# Editing a nanobody against an M23 peptidase domain

The target is a peptidase M23 domain-containing protein from Spirochaetota.

Target sequence: MGGEPASTPAALLWPHPGKREALSGRITGALIYGQAGDRVLSVSTGLVVWVGPYRGFSRVVLIESENGYTYVYGGNEETLVAVGDRVRKGTQIGLLGRNAHQGIPQLYFLVYRDGVPVDPSQAPRS

Starting nanobody, numbered sequentially rather than by an antibody scheme: QVQLQESGGGLVQPGGSLRLSCAASGTTSRKYVMGWYRQAPGKERELVASIIGSDVPSYAESVEGRFTISRDNVKNTLYLQMNSLKPEDTAMYYCRDESSDSWGQGTQVTVSS

In silico complex, binder last:
């Protein structure tokens, strides 16, 4: 076994490359900081099962994978997909907006498996 | 198809409380957004509360602090706890699965002395 390692493990895909924090309170999820107009990417292949406004989260996209995971992408000023669309991992699904409270562009990223919250860092990127 | 059935409405005095239930059957919606809507006579149906999963609620300003939405994923049941009821809360209340655009039949809440 010679030579250099075959590769460095790829970084996990996130909906946006900005700094991440855990969501506060009792909510399992990630808060990701960016700039207004930044791309919001699906981290999975799946079916868009809901798109709509949600107070506190601006516009939200929900994507369901075949493995029973549901991915929630909030903080969009504009959504670029509609219910019934199939998307691939890495597809742009929206444009990041501004937080109405502070004016800071923030993306809310949550993941569920069969209705149970999952740490977004532990969710599949398939 | 998701089938939704509300219960728990009734007549109550101002300041009273009621708890509405919405039993879901068929294809479950517990992974999606669900909500409670209400429609008073002569008015448009309006959103009262919604929930993502079981842990991310959102409320209309008119009911925030008085109403609590919750969800039991095991029983596949959505709840609306309504406290400090006012006459203006009088309406037919409907639960909705936003993803399937499914509605229940409604349950009447009447707040009157």
């Amino acid at each position: 076994m010679g030579g250099e390692p075959a590769s460095t493990p790829a970084a996990l895909l996130w909906p946006h490359p900005g700094k991440r924090e855990a969501l506060s309170g009792r909510i399992t999820g990630a808060l990701i900081y960016g700039q207004a107009g930044d791309r919001v990417l699906s981290v999975s292949t799946g079916l868009v099962v809901w798109v709509g406004p949600y107070r506190g989260f601006s516009r939200v996209v929900l994507i369901e994978s075949e493995n029973g995971y549901t991915y929630v992408y909030g903080g969009n000023e504009e959504t670029l997909v509609a219910v019934g669309d199939r998307v691939r991992k890495g597809t742009q699904i929206g444009l990041l907006g501004r937080n109405a409270h502070q004016g800071i562009p923030q993306l809310y990223f949550l993941v569920y498996r069969d209705g149970v919250p999952v740490d977004p860092s532990q969710a599949p990127r398939s | 198809q998701v089938q939704l059935q509300e219960s728990g409405g009734g007549l109550v005095q101002p300041g009273g409380s009621l708890r509405l239930s919405c039993a879901a059957s068929g294809t479950t919606s517990r992974k999606y957004v669900m909500g409670w809507y209400r429609q008073a006579p002569g008015k448009e149906r309006e959103l009262v509360a919604s929930i993502i999963g079981s842990d991310v609620p959102s409320y209309a300003e008119s009911v925030e602090g008085r109403f609590t939405i919750s969800r039991d994923n095991v029983k596949n049941t959505l709840y609306l706890q309504m406290n400090s009821l006012k006459p203006e809360d009088t309406a037919m209340y409907y639960c909705r699965d936003e993803s399937s655009d499914s509605w229940g039949q409604g349950t009447q809440v009447t707040v009157s002395s």

All structures and binding outcomes here are computed estimates, and none has been tested by experiment.

## Trial 1: Arg30Lys/Ser58Ala/Ser99Val

The binder's Arg30, in CDR1, grazes target Asp114 and Gly115. Ser58, in CDR2, rests on target Tyr54 and hydrogen-bonds to the target's Arg55 backbone, while Ser99, in CDR3, brushes target Val49 and Trp50.

The predicted effect is positive, and this becomes the best design so far. Lys30 forms a salt bridge with target Glu64, Val99 lies against target Trp50, and Ala58 keeps only the Tyr54 contact. The binder's Tyr32 also gains contact with target Leu62 and a hydrogen bond to target Thr70. Charge pairing and nonpolar packing probably outweigh the lost hydrogen bond, though no single edit can be credited.

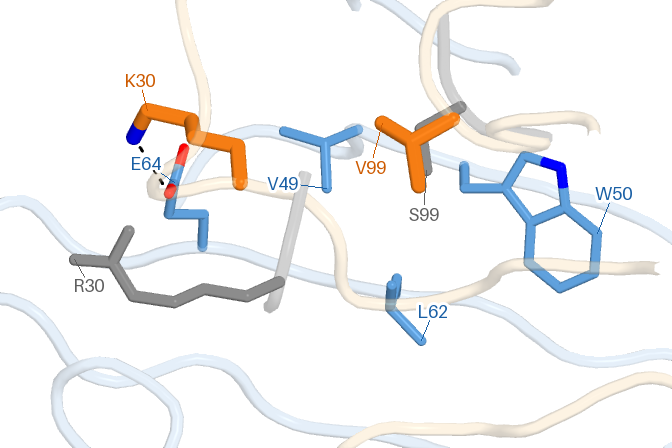
Arg30Lys and Ser99Val near target Trp50 and Glu64, with the old binder overlaid on the new pose (old side chains gray, new ones orange, target residues blue). Here and below, any dashes link polar atoms that lie close in one sampled model; the discussion ignores those that don't recur across predictions.

## Trial 2: Tyr32Asn/Asp55Thr/Ala58Gly

In CDR1, Tyr32 touches target Leu62 and Thr70. In CDR2, Asp55 leans on and hydrogen-bonds to target Tyr112, and Ala58 meets target Tyr54.

The variant ranks far lower, and modeling finds no reliable placement for it. Losing an aromatic ring and a methyl group may leave too little surface to seat the binder.

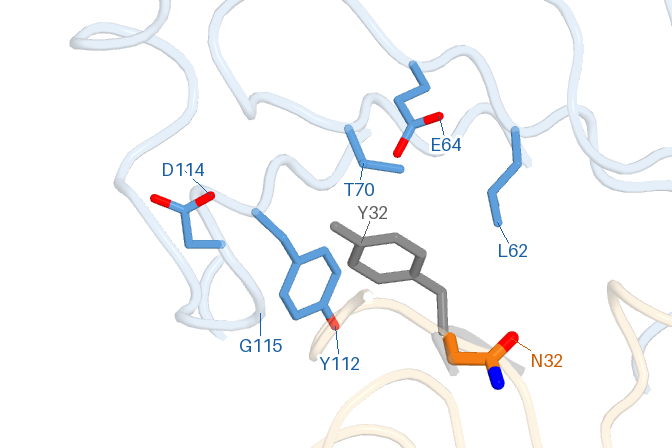
Tyr32Asn, overlaid on the earlier pose, near target Leu62, Thr70 and Tyr112.

## Trial 3: Ile51Glu/Ala58Leu/Glu98Asp

Ile51, in CDR2, makes a backbone hydrogen bond to target Tyr54, the residue Ala58 also touches. Glu98, in CDR3, lies along target Trp50.

Here the predicted effect is strongly negative, with no trustworthy binding pose. Position 51 usually faces a nanobody's core, where a charge is costly. Leucine may also crowd the target, and aspartate has less reach than glutamate.

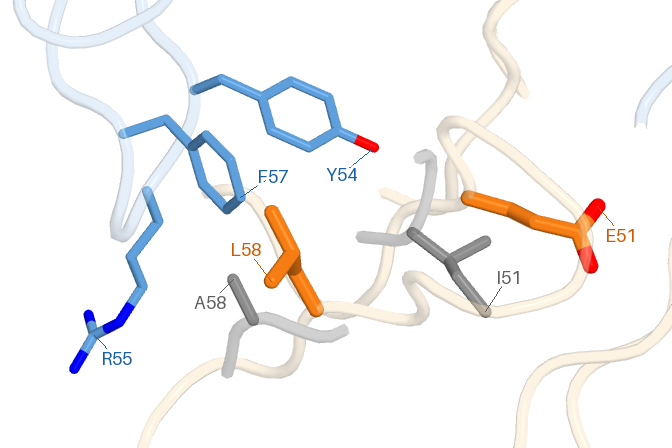
Ala58Leu and Ile51Glu near target Tyr54, Arg55 and Phe57.

## Trial 4: Asp55Tyr/Tyr59Asp

Asp55 is a hydrogen-bond partner of target Tyr112. Tyr59, also in CDR2, makes a backbone hydrogen bond to target Arg55.

This pair ranks much lower. Asp59 preserves the backbone bond, but Tyr55 lies against target Pro117 instead of Tyr112, and the binder's Tyr32 loses target Leu62. A bulky ring seems a poor substitute for the short hydrogen-bond acceptor at 55.

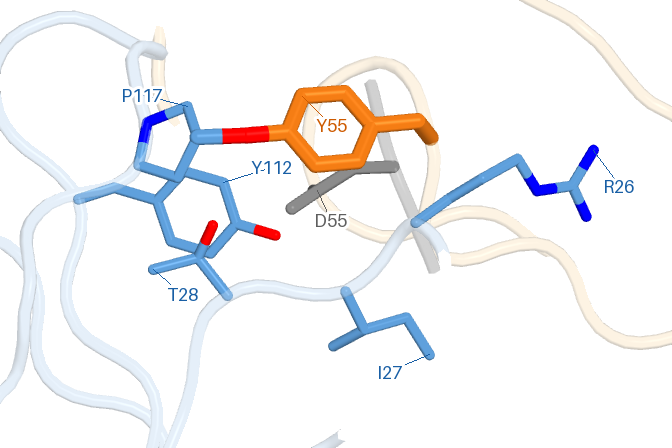
Asp55Tyr near target Ile27, Tyr112 and Pro117.

## Trial 5: Ser50Arg/Pro57Gly/Tyr59Phe

All three positions are in CDR2. Ser50 touches target Tyr54 and shares a backbone hydrogen bond with it, Pro57 skims the same residue, and Tyr59 bonds to target Arg55.

The result is a large negative effect on predicted binding. Both backbone bonds survive, Arg50 adds a bond to the target's Pro53 backbone, and the binder's own Glu64 pairs with target Arg55. However, binder residues Tyr32, Ile52 and Asp55 lose packing against target Leu62, Phe57 and Tyr112, respectively. The new polar links apparently fail to repay a looser fit.

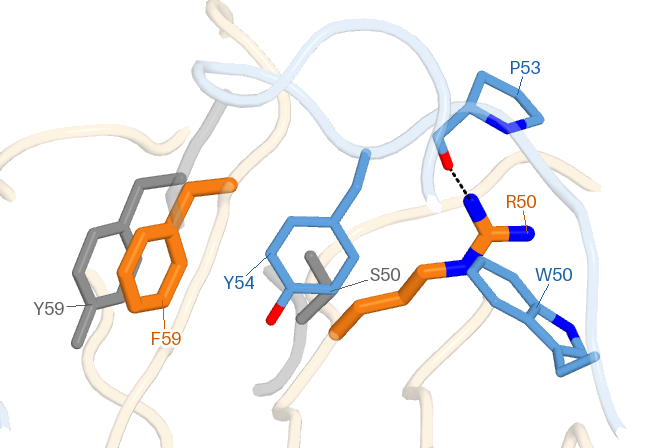
Ser50Arg and Tyr59Phe with target Trp50, Pro53 and Tyr54.

## Trial 6: Tyr32Phe/Ile52Pro/Ala58Ser

Tyr32 hydrogen-bonds to target Thr70, and Ala58 touches target Tyr54. Ile52, in CDR2, makes a backbone bond to that tyrosine and nestles among target Tyr54, Phe57, Val72 and Tyr112.

The design ranks far lower and cannot be docked with confidence. Proline has no backbone NH to donate and phenylalanine has no hydroxyl, so two kinds of hydrogen bonding may suffer at once.

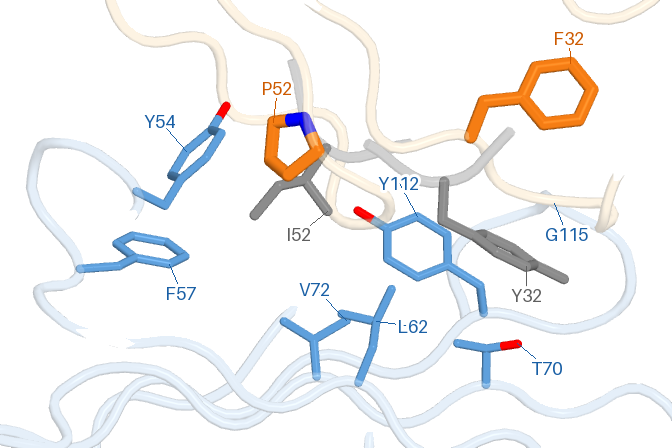
Ile52Pro and Tyr32Phe, overlaid on the earlier pose, near target Tyr54, Phe57, Thr70 and Tyr112.

## Trial 7: Tyr32Arg/Gly53Leu/Asp55Lys

Tyr32 sits against target Leu62 and Thr70. In CDR2, Gly53 makes only glancing contact with target Tyr112, to which Asp55 hydrogen-bonds.

Together the edits have a sharply negative predicted effect. Arg32 trades the tyrosine's contacts for a salt bridge to target Glu64, Leu53 reaches target Thr70 and Tyr112, and Lys55 touches Tyr112 without bonding to it. The binder's Ile52 loses target Phe57 and Tyr112. The additions probably cannot replace what Tyr32 and Asp55 supplied.

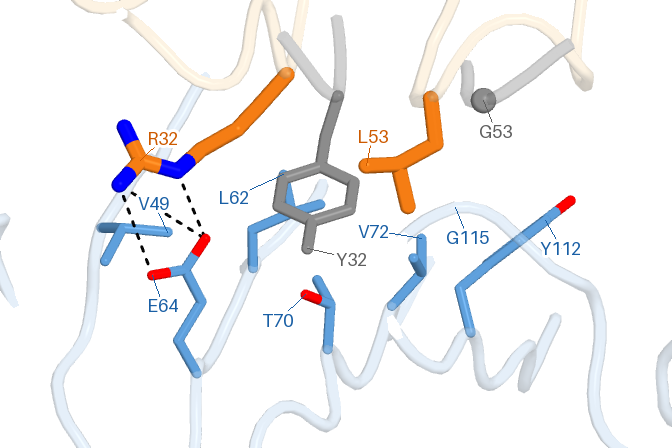
Tyr32Arg and Gly53Leu near target Leu62, Glu64, Thr70 and Tyr112.

## Trial 8: Asp55Leu/Tyr59Arg

The residues replaced link CDR2 to the target: Asp55 to Tyr112, and Tyr59, through a backbone bond, to Arg55.

The variant ranks much lower. Arg59 keeps the backbone bond, while Leu55 settles among target Tyr54, Phe57 and Leu110. The binder's Tyr32 and Ser54 gain bonds to target Gly115 and Tyr112, but its Ile52 and Val56 both lose target Phe57. Leucine may be displacing its neighbors from a hydrophobic patch they already cover.

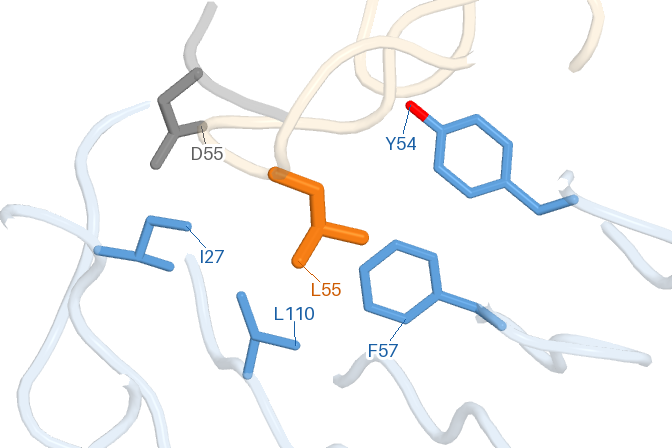
Asp55Leu among target Tyr54, Phe57 and Leu110, with the old binder overlaid on the new pose.

## Trial 9: Ser50Thr/Tyr59His/Val99Pro

Ser50 and Tyr59 make backbone bonds to target Tyr54 and Arg55, and Val99 presses against target Trp50.

The predicted effect is large and negative. Thr50 and His59 retain their bonds, but Pro99 only skims target Val49, Trp50 and Leu62. The binder's Tyr32 swaps target Leu62 and Thr70 for Tyr112 and Gly115, and its Ile51 loses the bond to target Tyr54. Weaker support at Trp50 may let the interface slip.

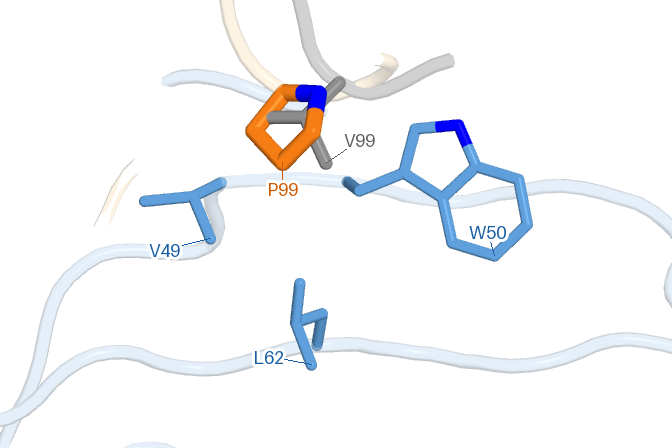
Val99Pro beside target Val49, Trp50 and Leu62.

## Trial 10: Ser50Gly/Pro57Leu/Tyr59Asn

Ser50 lies against target Tyr54, Pro57 is at its fringe, and Tyr59 bonds to target Arg55.

With these edits the binder ranks far lower, and its position on the target is uncertain. Adding a glycine while removing a proline could make CDR2 too flexible to hold its backbone bonds in line.

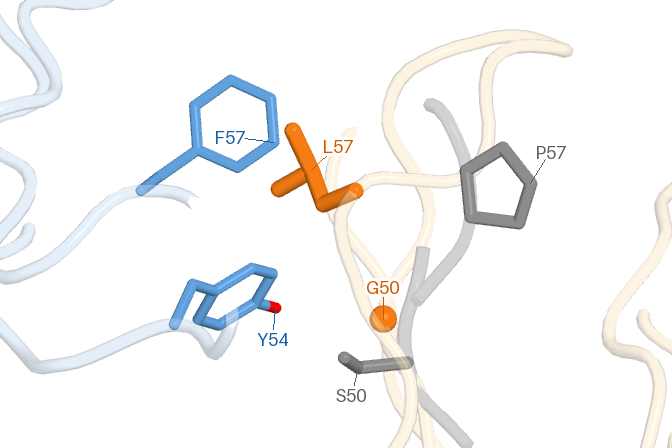
Pro57Leu and Ser50Gly near target Tyr54 and Phe57.

## Trial 11: Ser50Ile/Ile51Lys/Pro57Asp

Ser50 and Ile51 both make backbone hydrogen bonds to target Tyr54, which Pro57 lightly brushes.

A strongly negative effect is predicted, and no dependable pose emerges. As in trial 3, a charge at the normally buried position 51 may disturb CDR2, though the bulkier residue at 50 and the lost proline could also contribute.

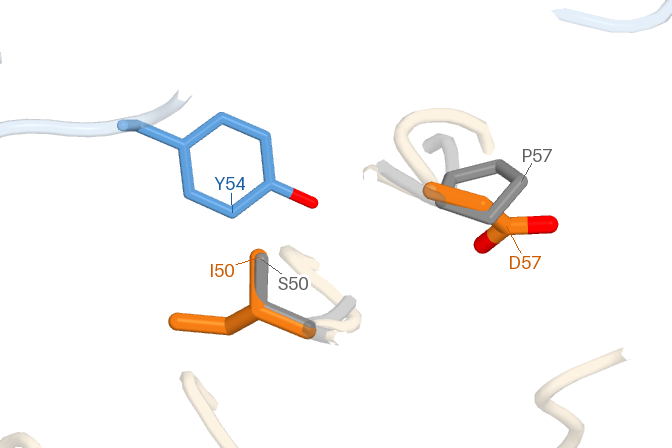
Ser50Ile and Pro57Asp, overlaid on the earlier pose, beside target Tyr54.

## Trial 12: Val33Gly/Asp55Gln

Val33, in CDR1, offers a compact nonpolar side chain to target Trp50. Asp55 hydrogen-bonds to target Tyr112.

The pair ranks much lower, and the modeled binder adopts a different pose. Gly33 has no lasting target contact, while Gln55 hydrogen-bonds to target Thr70 and the backbone of target Gly68, Asp114 and Gly115. Those bonds belong to another arrangement and apparently do not make up for the lost valine contact.

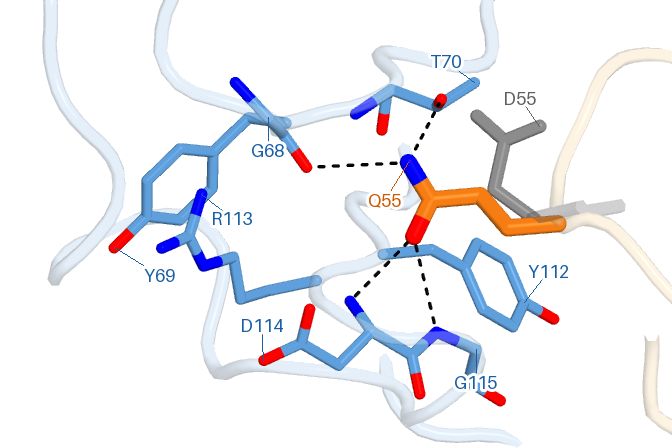
Asp55Gln near target Gly68, Thr70, Asp114 and Gly115, with the old binder overlaid on the new pose.

## Trial 13: Val33Ser/Ser50Glu/Tyr59Met

Val33 touches target Trp50, Ser50 sits against target Tyr54, and Tyr59 bonds to target Arg55.

Again the predicted effect is heavily negative, with no convincing model of the complex. Serine and glutamate bring polarity and charge to an aromatic surface, where shedding their bound water is likely to be costly.

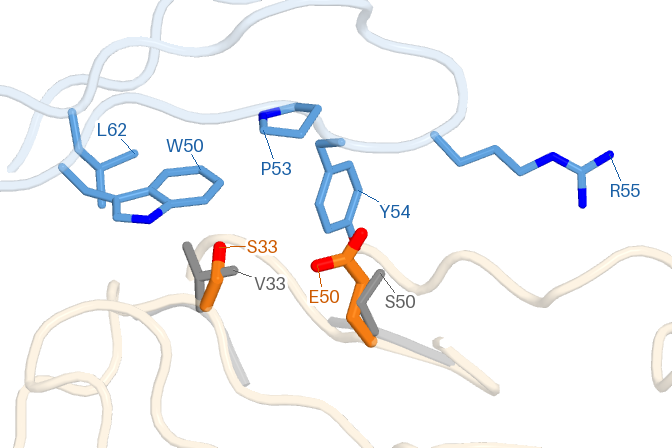
Val33Ser and Ser50Glu, overlaid on the earlier pose, near target Trp50, Tyr54 and Arg55.

## Trial 14: Ile52Leu/Asp55Leu

Ile52 fits among target Tyr54, Phe57, Val72 and Tyr112, with Asp55 bonded to the last of these.

This variant ranks far lower. Leu52 holds on to Tyr54 alone, and Leu55 merely grazes target Arg26 and Ile27. The binder's Ser50 and Val99 also lose packing against target Tyr54 and Trp50. Leucine's different branching may fit poorly at 52, but Asp55Leu also appears in trial 8 and could account for much of the drop.

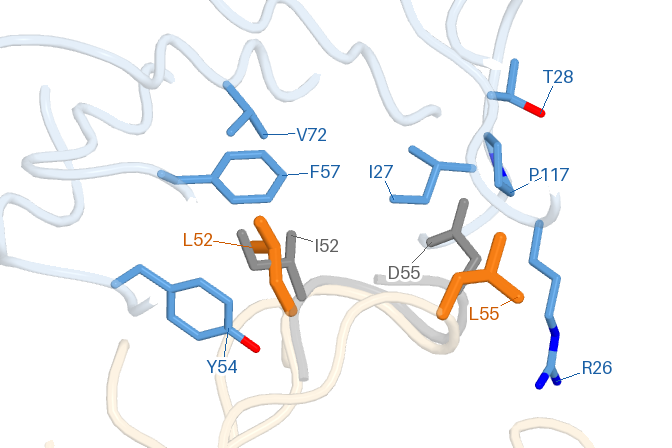
Ile52Leu and Asp55Leu near target Ile27, Tyr54, Phe57 and Val72.

## Trial 15: Ser50Val/Pro57Leu/Val99Asn

Ser50 bonds to target Tyr54, Pro57 skirts it, and Val99 rests on target Trp50.

The predicted effect is very negative, and the pose shifts. Val50 and Leu57 move onto target Trp50, with Leu57 also reaching target Val60 and Leu62. The binder's Val33 and Asn99 are off Trp50, and positions 50 and 51 lose their backbone bonds to target Tyr54. The added hydrophobic groups seem to draw CDR2 out of alignment.

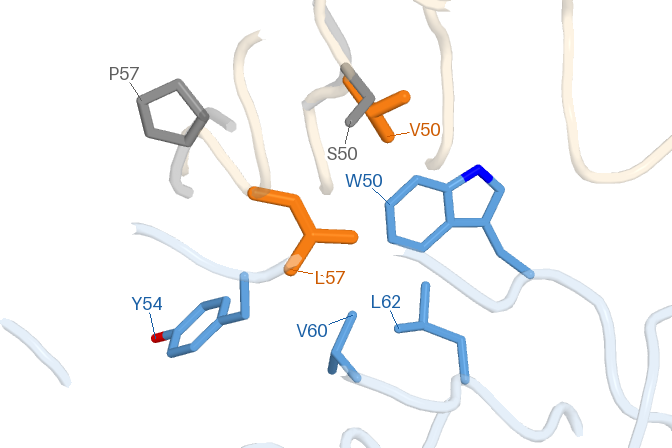
Pro57Leu and Ser50Val near target Trp50, Tyr54, Val60 and Leu62, with the old binder overlaid on the new pose.

## Trial 16: Asp55Ser/Tyr59Trp

Asp55 both leans on and hydrogen-bonds to target Tyr112, while Tyr59 makes its backbone bond to target Arg55.

The edited binder ranks much lower. Ser55 keeps the hydrogen bond without the packing, and the binder's Ile52 gains a backbone bond to target Tyr112. Trp59 loses its bond and only brushes target Arg55. These modest contact changes do not fully explain so large a drop.

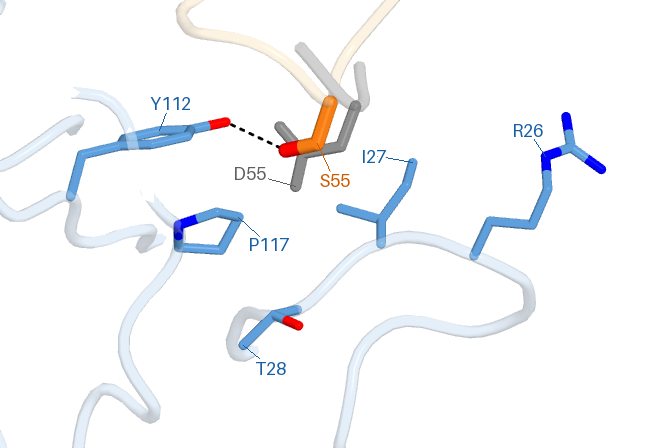
Asp55Ser near target Ile27, Tyr112 and Pro117.

## Trial 17: Gly53Met/Asp101Gly

Gly53 has no side chain and scarcely meets target Tyr112. Asp101, in CDR3, has no persistent contact with the target.

The variant ranks higher and becomes the best design so far. Met53 lies across target Tyr112 and Gly115, while Gly101 stays clear of the target. The binder's Tyr32 gains target Val49 and switches its hydrogen bond from target Thr70 to Glu64. Ile52 loses target Phe57 and Tyr112, so that loss, also seen in trials 7 and 8, can be tolerated. Methionine's flexible nonpolar chain plausibly fills unused space, although an indirect effect of Gly101 cannot be excluded.

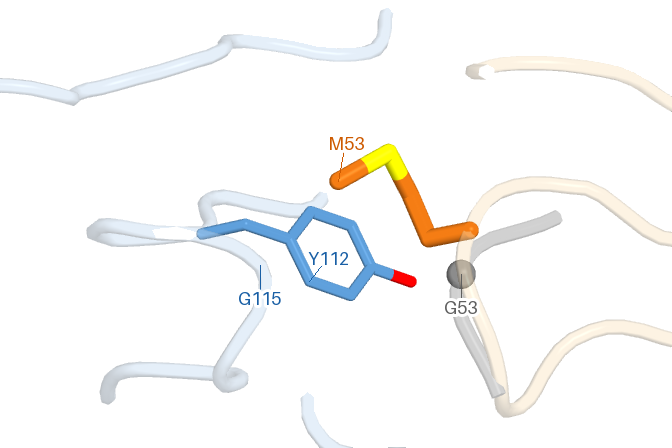
Gly53Met beside target Tyr112 and Gly115.

## The resulting design

The best design overall carries Arg30Lys/Ser58Ala/Ser99Val from trial 1 and Gly53Met/Asp101Gly from trial 17. It ranks far higher than the starting nanobody in predicted binding, and its interface is modeled with confidence.

Final sequence: QVQLQESGGGLVQPGGSLRLSCAASGTTSKKYVMGWYRQAPGKERELVASIIMSDVPAYAESVEGRFTISRDNVKNTLYLQMNSLKPEDTAMYYCRDEVSGSWGQGTQVTVSS

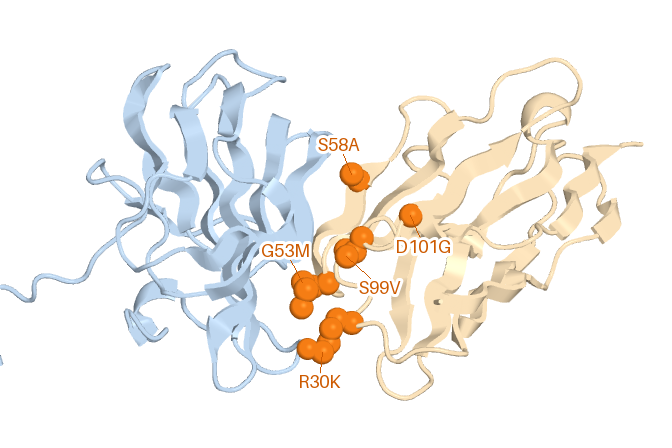
The final complex, with the target pale blue, the binder pale orange and the changed side chains as orange spheres.

## What this target wants from a binder

The predictions favor a CDR2 held against target Tyr54 and Arg55 by backbone hydrogen bonds from binder positions 50, 51, 52, 56 and 59. The preferred design has small side chains at 50 and 58, isoleucine at 51 and 52, proline at 57 and tyrosine at 59. Its Val56 covers target Ile27 and Phe57.

Target Trp50 is best met by nonpolar surface, supplied by the binder's Val33, Val99 and the carbon chain of Glu98. Target Tyr112 takes a flexible hydrophobic residue, Met53, alongside a short hydrogen-bond acceptor, Asp55. Target Glu64 pairs with the binder's Lys30 and Tyr32, whose ring also covers target Val49, Leu62 and Thr70.

The predictions disfavor charges at 51, glycine or serine at 33, and replacing Tyr32, Ser50, Ile52, Asp55, Pro57 or Tyr59. Because edits always came in groups, these are warnings about combinations and do not prove any one residue essential. Overall, the models favor filling out lightly used positions while keeping the backbone pairing in place.